# Mutating a minibinder against Armadillo repeat-containing protein 8

A phenylalanine marks the end of a leucine-rich helix in Armadillo repeat-containing protein 8, the target of this 94-residue minibinder. Arginines share that helix, and a loop bearing glutamates and leucines follows. Every structure and effect described here is computed, not measured.

Target sequence: MACVLEAPLRMSVLSEVTASSRHYVDRLFDPDPQKVLQGVIDMKNAVIGNNKQKANLIVLGAVPRLLYLLQQETSSTELRTECAVVLGSLAMGTENNVKSLLDCHIIPALLQGLLSPDLKFIEACLRCLRTIFTSPVTPEELLYTVR

Starting binder: MDKEEKEELDRIEAELDAVAEELAEAIRELEESKDKDDKKKAREYRDVFDELYEIWKLIKKRFKKKGKKDLEIGIALFKLFAQVYKNLIKRIKS

The two are predicted to dock like this:
């Protein structure tokens, strides 16, 4: 009896994992800056040790939005730092993740971030850059991404 | 690479080395301080400096092309890192 009822619930759980990834990305677009910040913090925690979640978030368009928030002058230093940390976690995933980050021009964005007055933000940018530059899929593309 | 471009690269590399040494010395002075706030500040700056050094090493490995575009990119990166070091020195001394 319980096993039969649980089969539909297991299908629902798989749907909710996909919906969970979409929910995290949707929060990055909230008009309330405090909700955006909390959304990035929650995303950071959700990707720890979870390569499937990292891949889902990338497919759903998290990277361009995180980079936008990271580069906005109106973003708080805390928000910019949390975005850099999430991007670093995504880079720690698979080589396809790094490839997706490179396609979004992450290197020049992070390099520009090093000019920030905030040490925590600088450190987050450096850690992300280190992961990207140690990846075997990061080619000599530095030539056309630093412009 | 023509002579003017090589001379510019050499000058900027020397500048980068000099400001990196200056930052390292400023951090060392904070590390040797008996003031608890200075020691905390020193650890934060040491962490950033160590990461900057690691990134610099990785960039140098990847920066190996000999065309003019490669040189322009290399000069821009040297100038960027020199400015980052200068900003950090300014903040330590403020």
């Amino acid at each position: 009896m319980a096993c039969v009822l649980e089969a539909p619930l297991r299908m629902s759980v798989l749907s909710e994992v996909t919906a969970s990834s979409r929910h995290y990305v949707d929060r990055l677009f909230d008009p309330d800056p405090q909700k955006v910040l909390q959304g990035v913090i929650d995303m950071k925690n959700a990707v720890i040790g979870n390569n499937k979640q990292k891949a889902n978030l990338i497919v759903l368009g998290a990277v361009p939005r995180l980079l936008y928030l990271l580069q906005q002058e109106t973003s708080s230093t805390e928000l910019r730092t949390e975005c850099a940390v999430v991007l670093g976690s995504l880079a720690m995933g698979t080589e396809n993740n790094v490839k997706s980050l490179l396609d979004c021009h992450i290197i020049p964005a992070l390099l520009q971030g090093l000019l920030s007055p905030d040490l925590k933000f600088i450190e987050a940018c450096l850690r992300c850059l280190r992961t990207i530059f140690t990846s075997p899929v990061t080619p000599e593309e530095l030539l056309y991404t630093v412009r | 690479m023509d002579k003017e471009e090589k001379e510019e690269l050499d000058r900027i590399e020397a500048e980068l080395d000099a400001v990196a040494e200056e930052l390292a010395e400023a951090i060392r002075e904070l590390e040797e301080s008996k003031d608890k706030d200075d020691k905390k500040k020193a650890r934060e700056y040491r962490d950033v400096f160590d990461e900057l050094y690691e990134i610099w090493k990785l960039i140098k490995k990847r920066f190996k092309k000999k065309g003019k575009k490669d040189l322009e990119i290399g000069i821009a990166l040297f100038k960027l890192f020199a400015q980052v070091y200068k900003n950090l020195i300014k903040r330590i001394k403020s």

The binder's second helix lies along target residues L119, L126, R130 and F133, while its third meets L111, L114, L115, P117 and the loop. Below, residues numbered above 100 belong to the target, and all others to the binder. Each mutant is made from, and compared with, the best design so far.

## 1. R62N/R91V

R62 packs on F133 and R91 on P117, each also hydrogen bonding to its partner's backbone. With asparagine and valine in their places, predicted binding is much weaker. N62 rests on P139 and V91 still touches P117, but neither keeps its hydrogen bond. Either loss could be responsible.

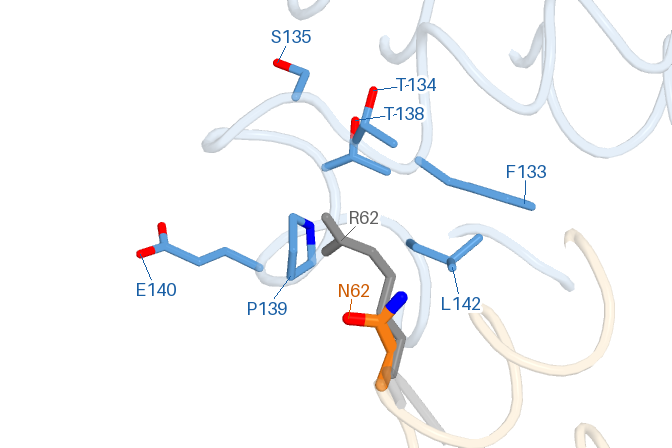
R62N near target F133 and P139, with the old side chain gray, the new one orange and target residues blue. Here and below, any dashes link polar atoms that lie close in one sampled model; a bond that most other predictions lack is treated as absent in the text.

## 2. E54Y/R62G

E54 only grazes R130, whereas R62 holds the backbone of F133. Predicted binding is essentially unchanged, and the starting design stays. Y54 packs on R130, and G62 merely brushes Y144. Either R62 is dispensable here or the tyrosine offsets its loss.

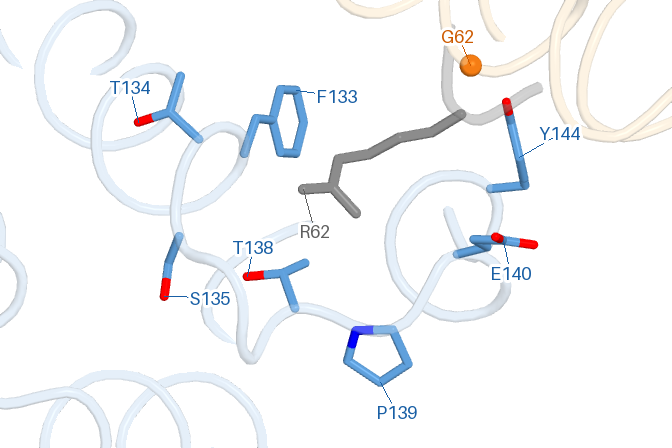
R62G with target F133, P139 and Y144.

## 3. G74Y

G74, in the third helix, has no steady contact with the target. Predicted affinity rises with tyrosine, making this the best design so far. Y74 has no steady contact either, but E51 gains a salt bridge to R127 and E54 packs on R130, while some packing elsewhere is lost. The effect may be indirect, since replacing glycine often steadies a helix.

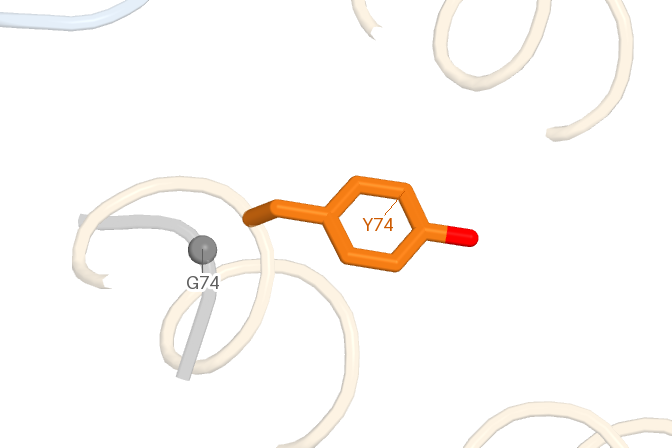
G74Y, with no target residue close enough to be drawn.

## 4. V84I/R91W

V84 packs on L114, and R91 on P117. Enlarging both is strongly disfavored by the calculation. I84 keeps L114 and W91 covers S116 and P117, but F81 loses its contact with L114. Extra bulk may unseat this end of the third helix, though neither mutation is isolated.

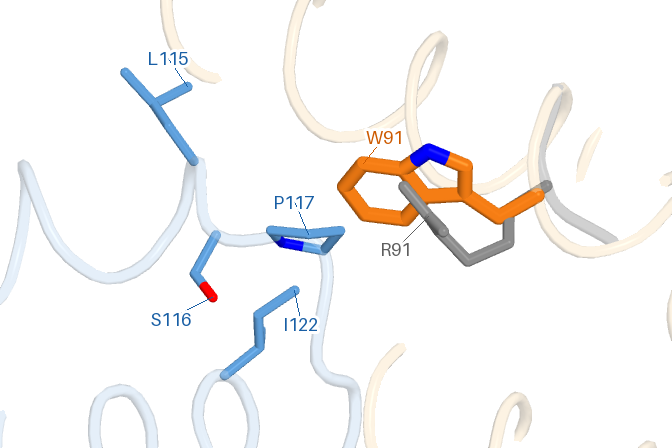
R91W with target L115, S116 and P117.

## 5. E51T

E51 packs on L126 and R127 and forms salt bridges with R127 and R130. Predicted affinity falls sharply with threonine. T51 keeps only L126, and a new salt bridge from E54 to R130 does not compensate. A long, acidic side chain appears to suit position 51, where it can reach the arginines.

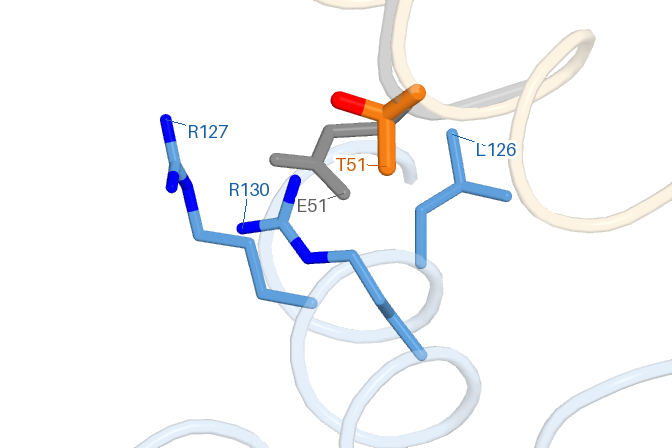
E51T with target L126, R127 and R130.

## 6. E51K/R62Q

E51 pairs with the target's arginines, and R62 now hydrogen bonds to the backbone of F133, S135 and T138. Predicted binding is greatly reduced, and the calculation finds no reliable placement for the binder. Lysine would bring positive charge toward R127 and R130, a plausible cause, although Q62 may contribute.

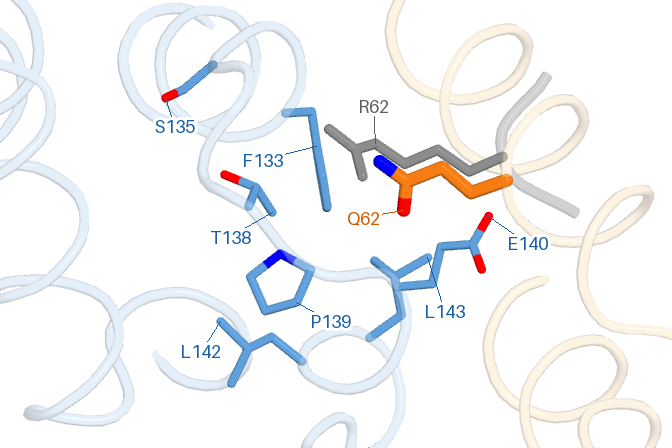
R62Q with target F133, S135 and T138.

## 7. Y45V/L52K

Y45 lies against L119, and L52 against L126. This mutant is predicted to bind far more weakly, and its position on the target is uncertain. Valine offers less surface than tyrosine, and lysine would put a charge against a leucine; either might spoil the hydrophobic fit.

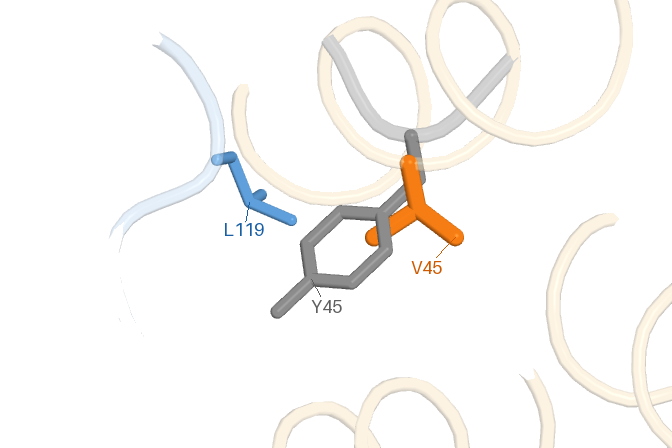
Y45V with target L119.

## 8. Y45H/I73L

Y45 covers L119, while I73 packs on L143 and Y144 in the loop. Predicted affinity hardly moves, so the G74Y design is retained. H45 still packs on L119, and L73 meets L142, L143 and V146. Keeping a ring at 45 and a hydrophobic group at 73 seems to provide comparable packing.

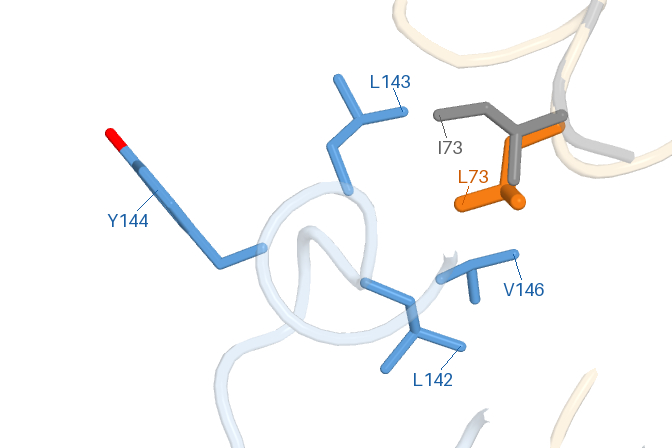
I73L with target L142, L143, Y144 and V146.

## 9. L58M/I73D

L58 packs on F133, and I73 on L143 and Y144. Predicted binding is improved, and both mutations join G74Y in the best design so far. M58 spans R130 and F133, while D73 packs on L142 and T145 and hydrogen bonds to T145.

R62 trades S135 and T138 for the backbone of P139, K65 forms a salt bridge with E140, and K66 meets E141. A better polar match to the loop may explain the gain, but the methionine could share the credit.

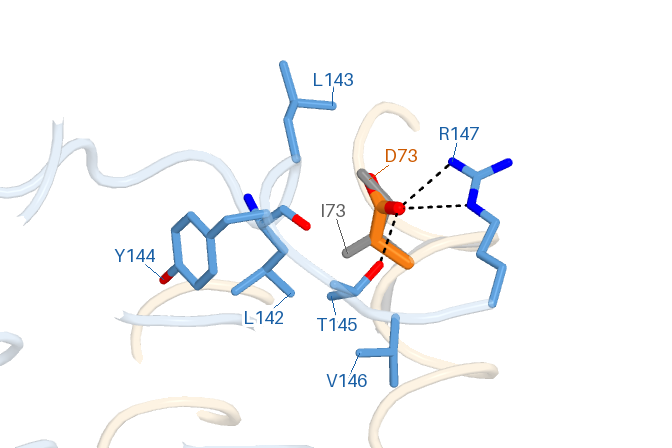
I73D with target L142, L143, Y144 and T145.

## 10. L80V

L80 sits among L111, L115 and V146. Shortening it to valine weakens predicted binding. V80 only skims L111, and I55 loses L129. Valine probably lacks the reach to fill this hydrophobic patch.

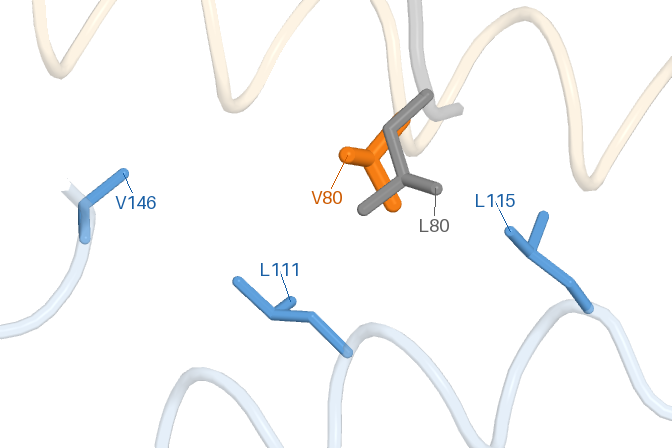
L80V with target L111, L115 and V146.

## 11. I55L/V84T

I55 packs on L129, R130 and F133, and V84 on L114. The calculation shows no clear preference, and neither mutation is kept. L55 retains L129 and F133, and T84 still meets L114. Threonine has nearly the shape of valine, which may matter more here than its polarity.

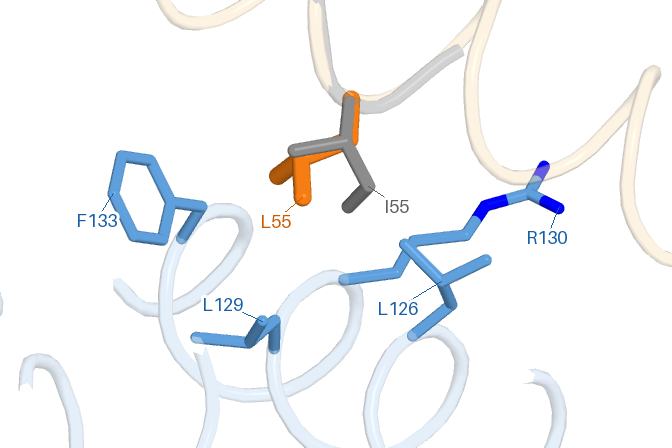
I55L with target L129, R130 and F133.

## 12. I59M/K90A

I59 lies between F133 and L142, while K90 has no lasting target contact. Predicted affinity falls. M59 keeps F133 but exchanges L142 for L111, and A90 stays clear of the target. K66 loses its salt bridge and D70 its packing with E141, suggesting a looser hold on the loop.

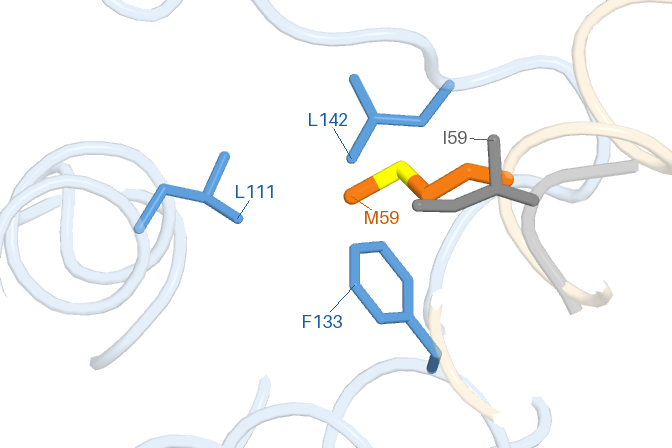
I59M with target L111, F133 and L142.

## 13. L52Y/E54D

L52 packs on L126, and E54 lightly touches R130. Predicted binding is much weaker. Y52 reaches L114 as well as L126, and D54 forms a salt bridge with R130, while L77 loses L142. The contacts do not readily explain so large a drop, though tyrosine may be too bulky at 52.

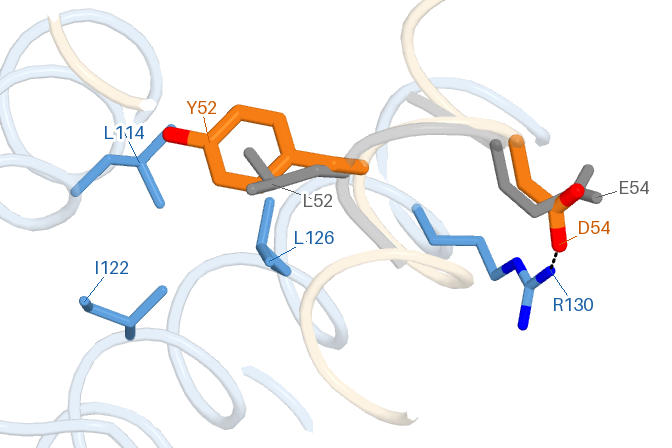
L52Y/E54D with target L114, L126 and R130.

## 14. D70G

D70 packs on E141 and L142 and hydrogen bonds to the L142 backbone. With glycine, predicted binding stays about level, and the mutation is not carried forward. G70 makes only glancing contact with L142, which I59 also loses. The aspartate's contacts apparently add little on balance.

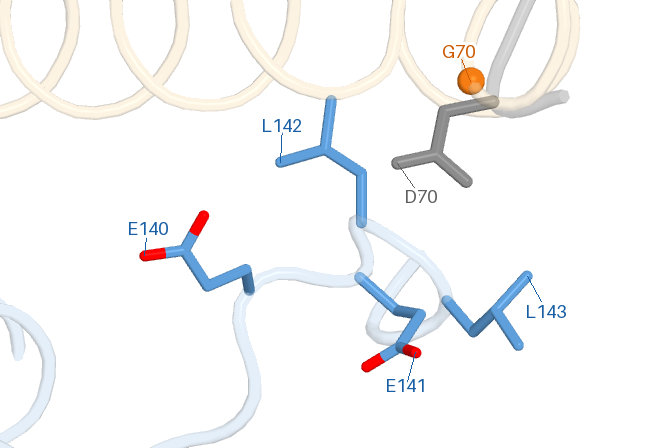
D70G with target E141 and L142.

## 15. I59V/V84W

I59 touches F133 and L142, and V84 touches L114. The pair is heavily disfavored by the calculation. The binder shifts: W84 meets L111 and L114, V59 moves to E140 and L143, and I55 leaves F133. Tryptophan may wedge the binder out of place, though the smaller residue at 59 could also loosen it.

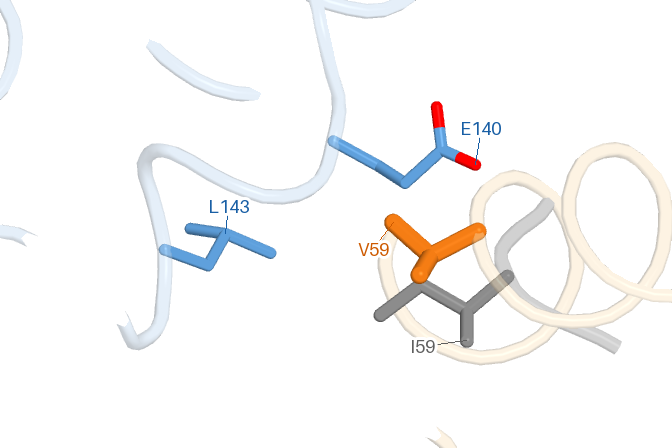
I59V with target E140 and L143, the old binder laid onto the new pose.

## 16. I59M

The isoleucine between F133 and L142 is now mutated alone. Predicted binding is reduced. M59 again trades L142 for L111, and K66 and D70 lose contacts with the loop. This mutation is therefore enough to account for the drop in mutant 12, probably because isoleucine better supports the loop at L142.

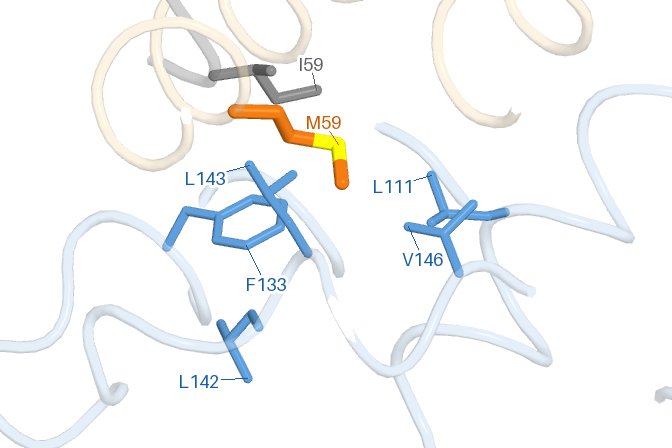
I59M with target L111, F133, L142 and L143.

## 17. I55L

I55, which rests on L129, R130 and F133, is the only residue changed. Predicted affinity is much the same, so isoleucine stays. L55 gives up R130 but holds L129 and F133, suggesting that either isomer supplies the needed hydrophobic contact. The result also implies that V84T had little effect in mutant 11.

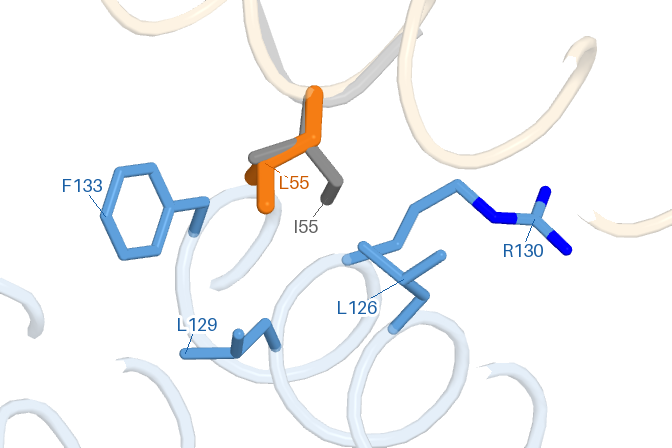
I55L with target L126, L129, R130 and F133.

## 18. F63R/Y74F

In the best design so far, F63 and Y74 both pack on L142. Replacing them lowers predicted affinity. F74 keeps that contact, but R63 finds no steady partner, I59 loses L142, and the salt bridges from K65 and K66 disappear. Losing the ring at 63 is the likelier cause, although the missing hydroxyl at 74 may also count.

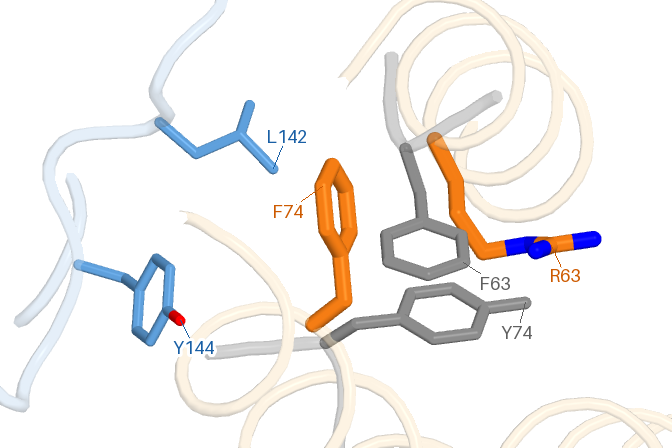
F63R/Y74F with target L142 and Y144.

## The resulting design

The best design overall is mutant 9, carrying L58M/I73D/G74Y. Its predicted binding is stronger than the starting binder's, and its interface is modelled with confidence.

Final binder: MDKEEKEELDRIEAELDAVAEELAEAIRELEESKDKDDKKKAREYRDVFDELYEIWKMIKKRFKKKGKKDLEDYIALFKLFAQVYKNLIKRIKS

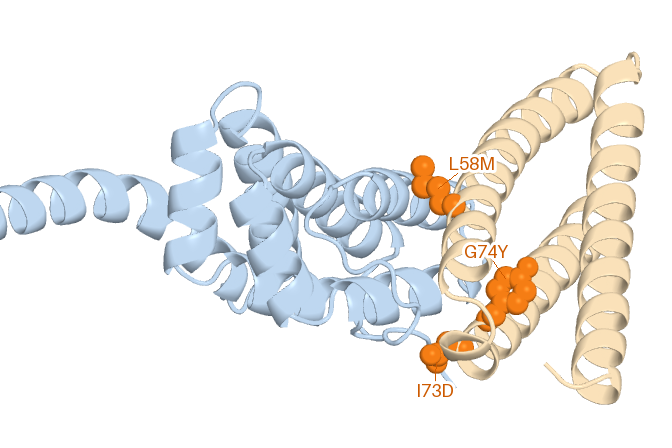
The final complex, with the target pale blue, the binder pale orange and side chains that differ from the start as orange spheres.

## What this target wants from a binder

The predictions favor close hydrophobic packing on the target's helices: leucine at 52 against L126, isoleucine or leucine at 55 against L129 and F133, and leucine at 80 against L111 and L115. A tyrosine or histidine ring suits position 45 over L119, and valine or threonine suits 84 beside L114. Among polar contacts, E51 facing R130 has the clearest support, and R91 at P117 seems worth keeping, though it was never mutated alone.

At the loop, the favored design gathers I59, F63 and Y74 around L142, bonds D73 to T145, and pairs K65 and K66 with E140 and E141. M58, which arrived with D73, packs on R130 and F133.

The calculations argue against threonine at 51, methionine at 59 and valine at 80. Paired mutations also warn, less conclusively, against lysine at 51, lysine or tyrosine at 52, arginine at 63 and added bulk at 84.